The starting design is a 93-residue minibinder against a translation initiation factor from a Saprospiraceae bacterium. It lays its first helix across the target's strands and an adjoining loop, while its second helix and nearby strands meet another loop.

Target sequence: MNKKNKPLNDLSQLNLAYSTNPNQSFDQEDDEVEISPKNKQKIRVRLDTRLRAGKAVTRIDGLEESDKVLEEMCKKFKQKCGVGGSVKEGEIMIQGDHVQKIIAELISLGYKDTKRSGG

Starting binder: SNILYTIRIIVRKNPGSDFGAFDANDLVFDYFINNDLIELLGGFNVTQDEDGTVYVSIRDVPDDREEFEAFRAYMIEEAAELGAVAEVTMTEQ

On the binder's first helix, F29 and I33 lie against the target's strands, flanked by polar contacts from N25, D26, D30 and N34. On its second helix, I38 and L41 touch target L51. All structures and outcomes here come from computational prediction, not measurement. Each variant is compared with the parent, meaning the best design up to that point.

With I38->E, the predicted grip on the target tightens a great deal. The isoleucine rests against target L51 and V57, whereas the glutamate forms a salt bridge with target R59. That pairing seems to outweigh the lost hydrophobic contact, the nearby negative charge of target D48, and the loss of a backbone hydrogen bond between binder D60 and target R52. This variant becomes the parent.

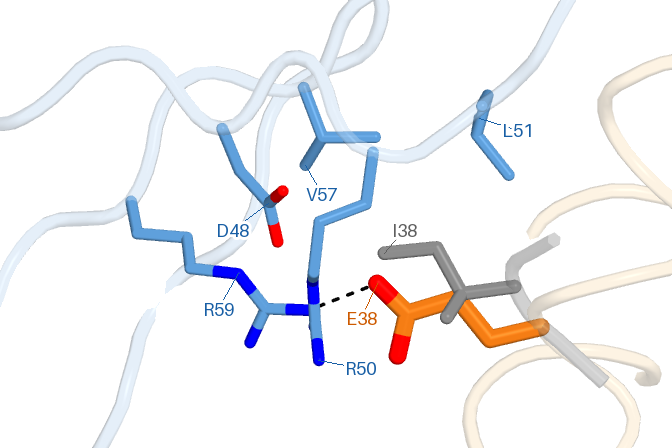
I38->E near target D48, L51, V57 and R59, with the old side chain gray, the new one orange and target residues blue. Here and below, any dashes link polar atoms that lie close in one sampled model; the discussion ignores those that don't recur across predictions.

Here's my read on D26->L + N34->L: probably a large loss in affinity. In the parent's first helix, D26 forms a salt bridge with target K78 and a hydrogen bond to the backbone of target G85, while N34 hydrogen-bonds to target S86. Leucine side chains can do none of this. The variant has no reliable modelled placement, and I can't divide the blame between the replacements.

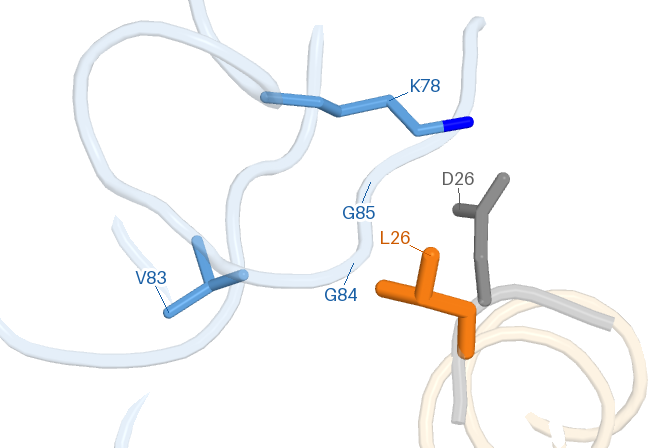
D26->L beside target K78, V83, G84 and G85.

D60->T renders the binder less potent at binding the target, according to the prediction. In the parent, this aspartate on the third strand forms a salt bridge with target R52. Threonine still touches the arginine but has no charge to offer, which likely explains the drop.

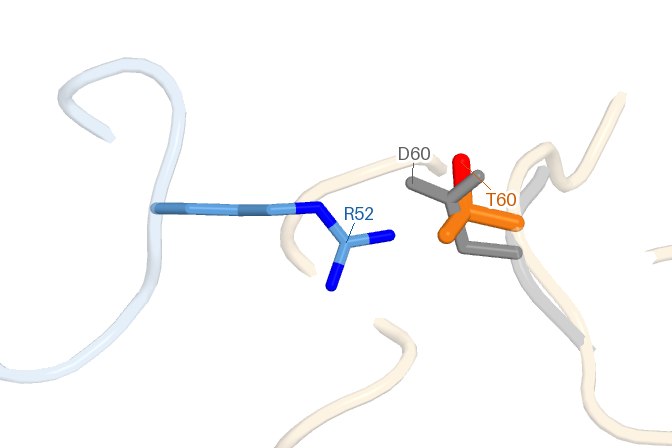
D60->T next to target R52.

Here's the takeaway for D30->A + L41->Y: predicted binding deteriorates sharply. Alanine gives up the first helix's hydrogen bond from position 30 to target S86. The tyrosine keeps its contact with target L51 and spreads onto K55, V57 and Q95, but binder F29 loses touch with target S86 and M93, and binder E38 loses its salt bridge. The larger ring may be displacing the binder, though either replacement could be responsible.

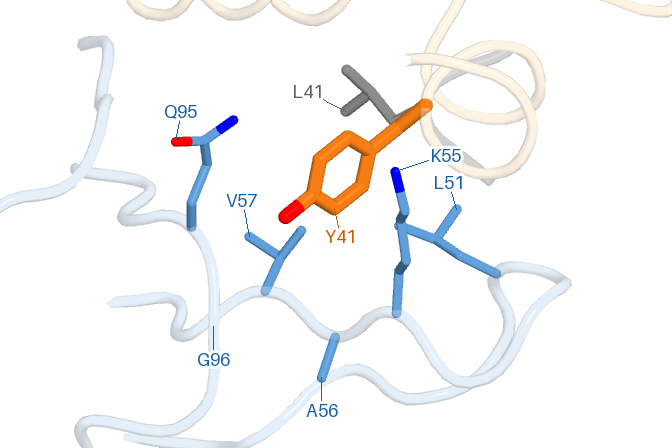
L41->Y among target L51, K55, V57 and Q95.

I33->V is likely detrimental to binding, relative to the parent. Both residues touch target S86, K88 and M93, and both make a backbone hydrogen bond to K88, so the contacts don't explain the result. Valine is one carbon smaller and may simply fill the space less well.

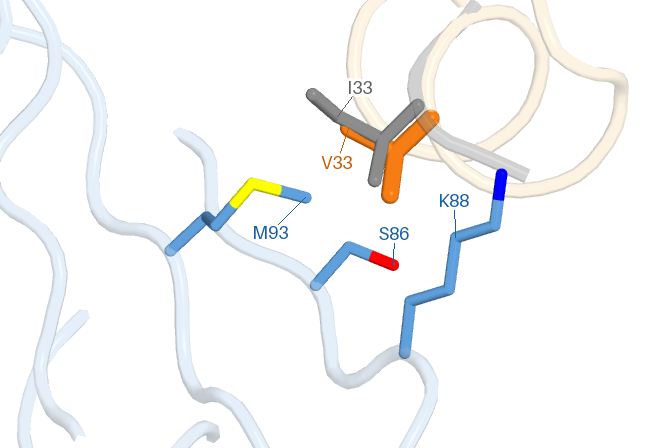
I33->V against target S86, K88 and M93.

The modelled grip of the F44->L + N45->E variant tightens. Both positions are on the binder's second strand. Position 44 keeps its backbone hydrogen bond to target K55, while position 45 trades a hydrogen bond with that lysine for a salt bridge. Binder F22 also picks up contact with target K78. The new charge pair is an appealing explanation, but neither replacement is tested alone. Both carry forward into the new parent.

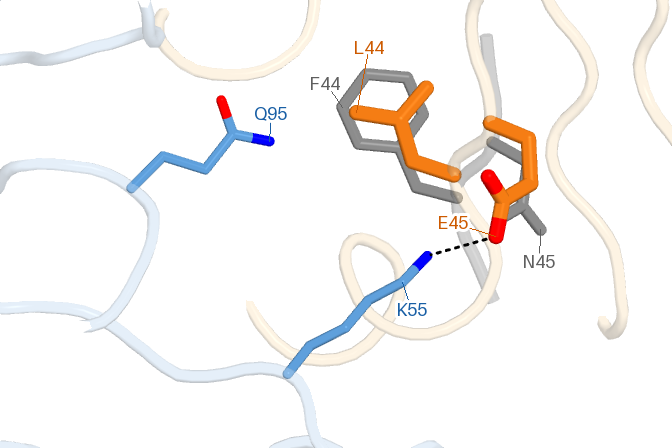
F44->L + N45->E near target K55 and Q95.

My read on D26->L + D60->L is that affinity probably falls a long way. The pair removes the salt bridges to target K78 and R52, along with the hydrogen bond to target G85, and the prediction finds no convincing way to dock the binder. Both variants containing L26 behave this way, which suggests the aspartate matters, although each carries a second replacement.

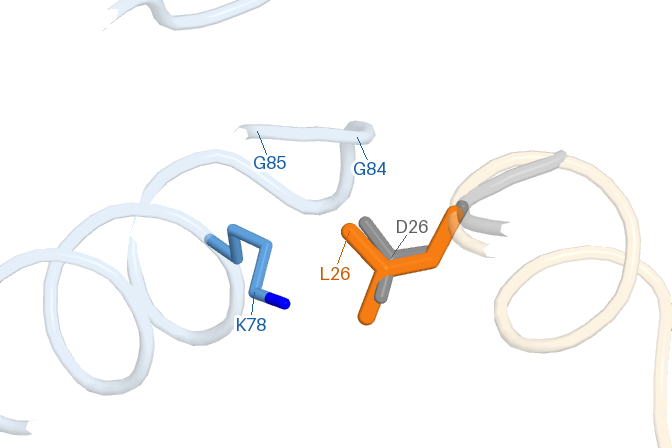
D26->L near target K78, G84 and G85, with the variant laid onto the earlier design's pose.

L41->R is predicted to make the binder much less potent at binding the target. The leucine's contact with target L51 gives way to an arginine that lies along target K55 and hydrogen-bonds to its backbone. Binder E38 gains a salt bridge with target R50, but binder E45 loses its bridge to K55, and both F22 and F29 on the first helix shed contacts. A long, positive side chain seems poorly suited to this already positive loop.

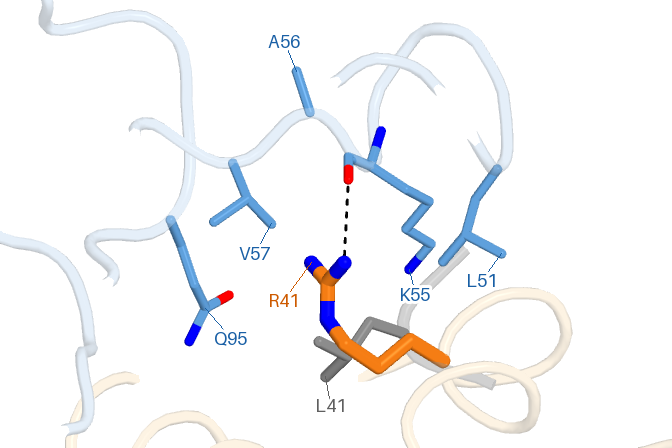
L41->R among target L51, K55, V57 and Q95.

The takeaway for L41->E is that computed binding deteriorates. Glutamate touches target K55 and hydrogen-bonds to target Q95, but the L51 contact goes, as does the salt bridge from binder E45. Since either charge is unfavorable here, I infer that leucine's hydrophobic fit is worth more than an added polar contact.

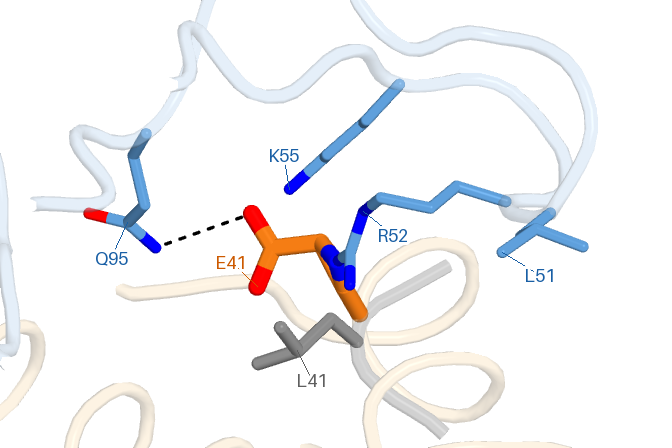
L41->E with target L51, R52, K55 and Q95.

Relative to the parent, I33->Y is likely very detrimental to binding. Tyrosine retains contact with target S86 and M93 and the backbone hydrogen bond to K88, but it now leans on target V57 instead of K88. Meanwhile, binder E38 loses its salt bridge to target R59, perhaps because the ring crowds that area. Together with the valine result, this suggests a space sized for isoleucine.

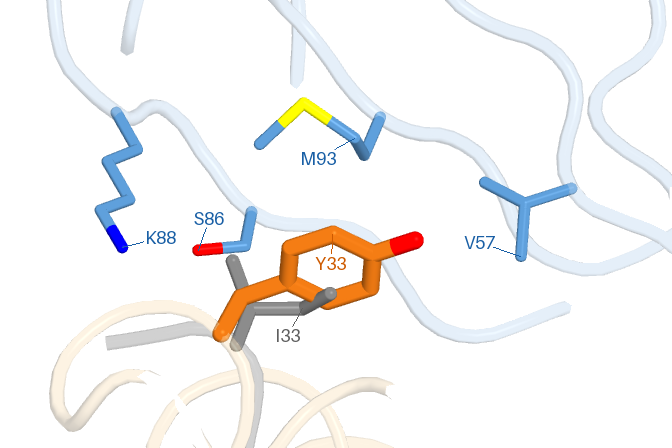
I33->Y against target V57, S86, K88 and M93.

With E39->Q, the predicted grip neither tightens nor loosens. This second-helix glutamate only grazes target L51, and glutamine only grazes L51 and R52. Its charge appears to matter little at the rim of the interface, and the parent keeps E39.

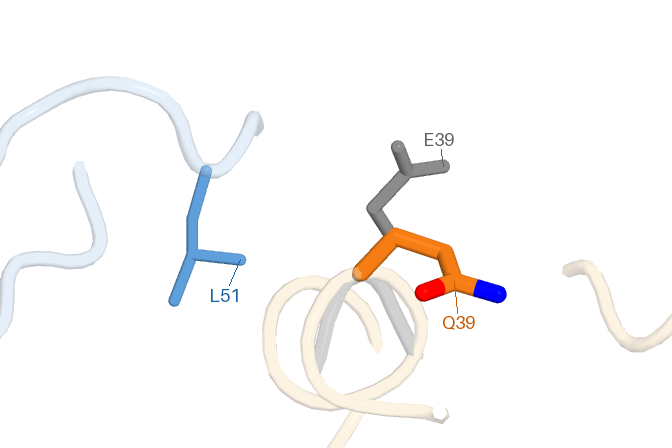
E39->Q near target L51.

Here's how I read F29->I: probably a major loss in affinity. The phenylalanine sits in the middle of the first helix's binding face, covering target V57, G84, G85, S86, M93 and Q95. Glycines have no side chain, so they leave backbone exposed for a flat ring to lie against. Branched isoleucine presumably can't cover that surface, and the variant's position on the target becomes uncertain.

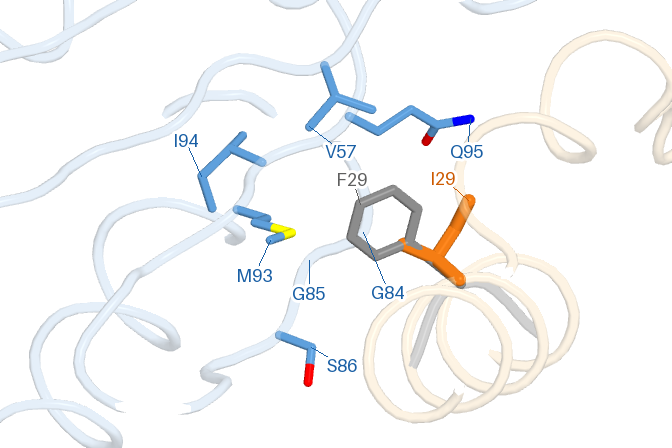
F29->I over target V57, G84, G85, S86, M93 and Q95.

E38->D + L44->F leaves the binder less potent at binding the target in the model. Aspartate keeps the charge but is a carbon shorter, and it merely brushes target L51, with no salt bridge to R59. The restored phenylalanine keeps the backbone hydrogen bond to target K55, while binder F22 loses contact with target K78. I suspect the shorter reach at position 38, but the reversion at 44 may contribute too.

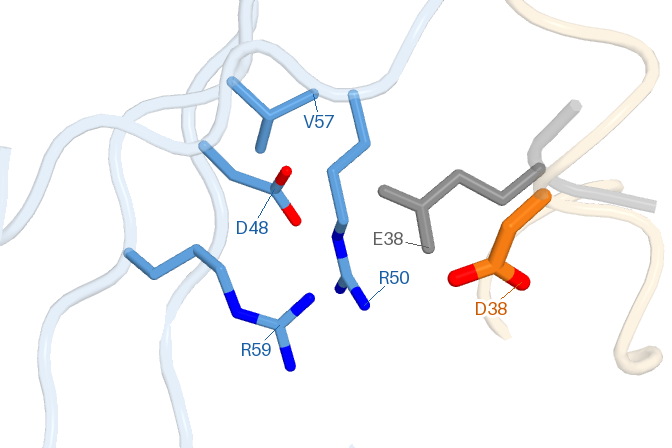
E38->D near target D48, R50, V57 and R59.

For F22->I, the takeaway is a steep decline in predicted binding. This first-helix phenylalanine spans target K78, G82 and V83, whereas isoleucine reaches only G82. The ring's breadth seems necessary to hold down this end of the interface.

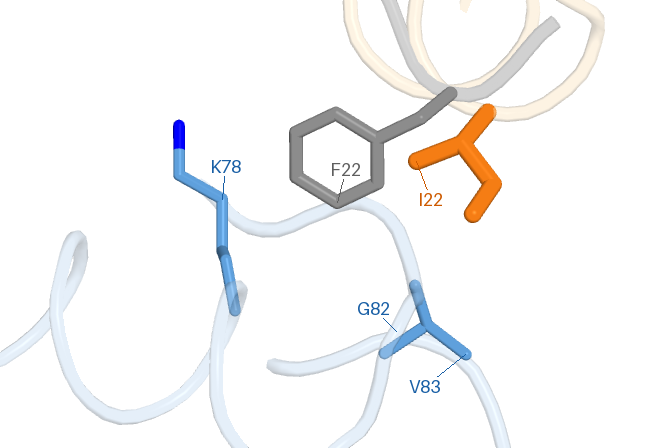
F22->I beside target K78, G82 and V83.

N34->Q is likely beneficial for binding, compared with the parent. Glutamine preserves the hydrogen bond to target S86 and adds one to the backbone of target V87. The extra carbon apparently lets the same amide group reach from the first helix to the edge of the target's strand. This variant takes over as the parent.

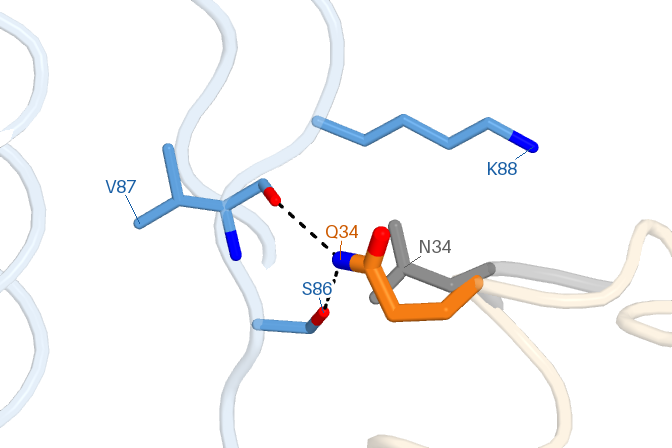
N34->Q alongside target S86, V87 and K88.

The grip of the F29->H variant is expected to loosen drastically. Histidine offers a flat ring, but a smaller and more polar one, for the patch around target V57, G85 and M93, and no trustworthy bound arrangement emerges. Taken with isoleucine, this suggests the site needs size, flatness and hydrophobic character together.

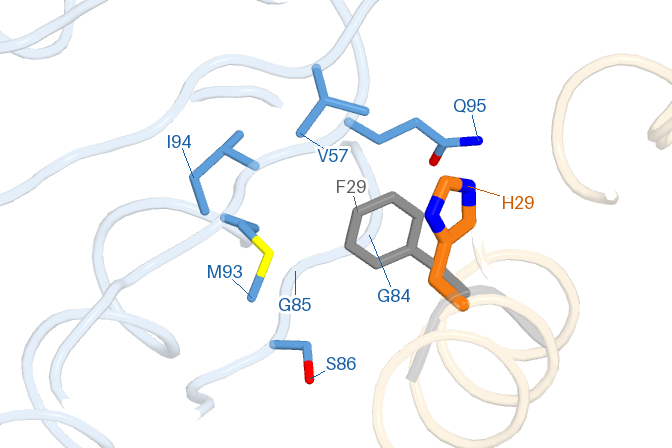
F29->H over target V57, G84, G85, S86, M93 and Q95, with the variant laid onto the earlier design's pose.

My read on L41->F: probably a loss in affinity. Phenylalanine still touches target L51, but neighboring binder G42 loses its backbone hydrogen bond to target K55. Being hydrophobic is apparently not enough here, and the bulkier ring may nudge the second helix away from the loop.

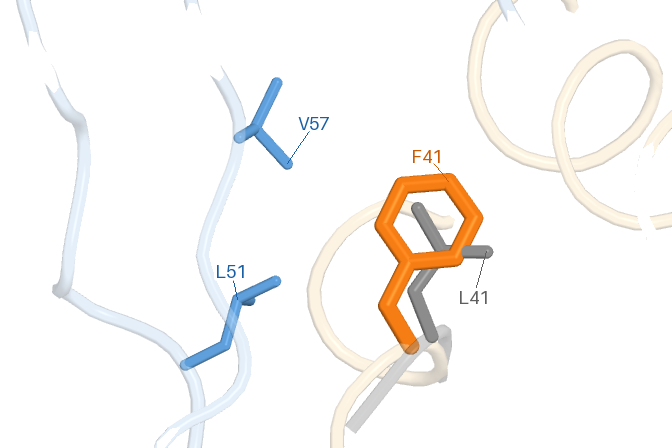
L41->F next to target L51 and V57.

The best design overall is the N34->Q variant, which differs from the start by N34->Q + I38->E + F44->L + N45->E. Its predicted binding is far better than the starting design's, and its interface is modelled with confidence.

Final binder: SNILYTIRIIVRKNPGSDFGAFDANDLVFDYFIQNDLEELLGGLEVTQDEDGTVYVSIRDVPDDREEFEAFRAYMIEEAAELGAVAEVTMTEQ

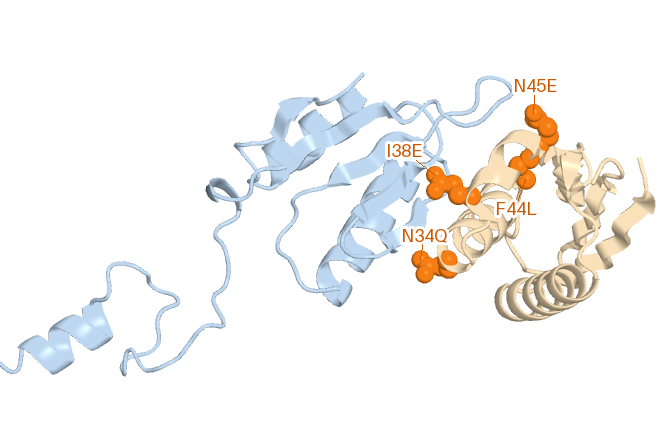
The whole final complex, with the target pale blue, the binder pale orange and the side chains that differ from the start as orange spheres.

For this target, the predictions favor a closely fitted hydrophobic core. On the binder, that means phenylalanine at 22 against target K78, G82 and V83, phenylalanine at 29 over the glycine-rich stretch, isoleucine at 33 against target M93, and leucine at 41 against target L51.

Around that core, they favor acidic side chains that can reach the target's positive ones. The clearest cases are binder E38 with target R59 and binder D60 with target R52. The pairings of binder D26, D36 and E45 with target K78, K88 and K55, respectively, fit the pattern but are never tested alone. Along the strand edge, the predictions prefer glutamine at binder position 34, bonding to target S86 and V87, with binder D30 also meeting S86.

They argue against replacing either core phenylalanine with a smaller residue, shrinking or enlarging position 33, putting a charge or an aromatic ring at 41, or removing the acids that form salt bridges. Extra contacts from one side chain are a poor trade when they come with the loss of established ones elsewhere.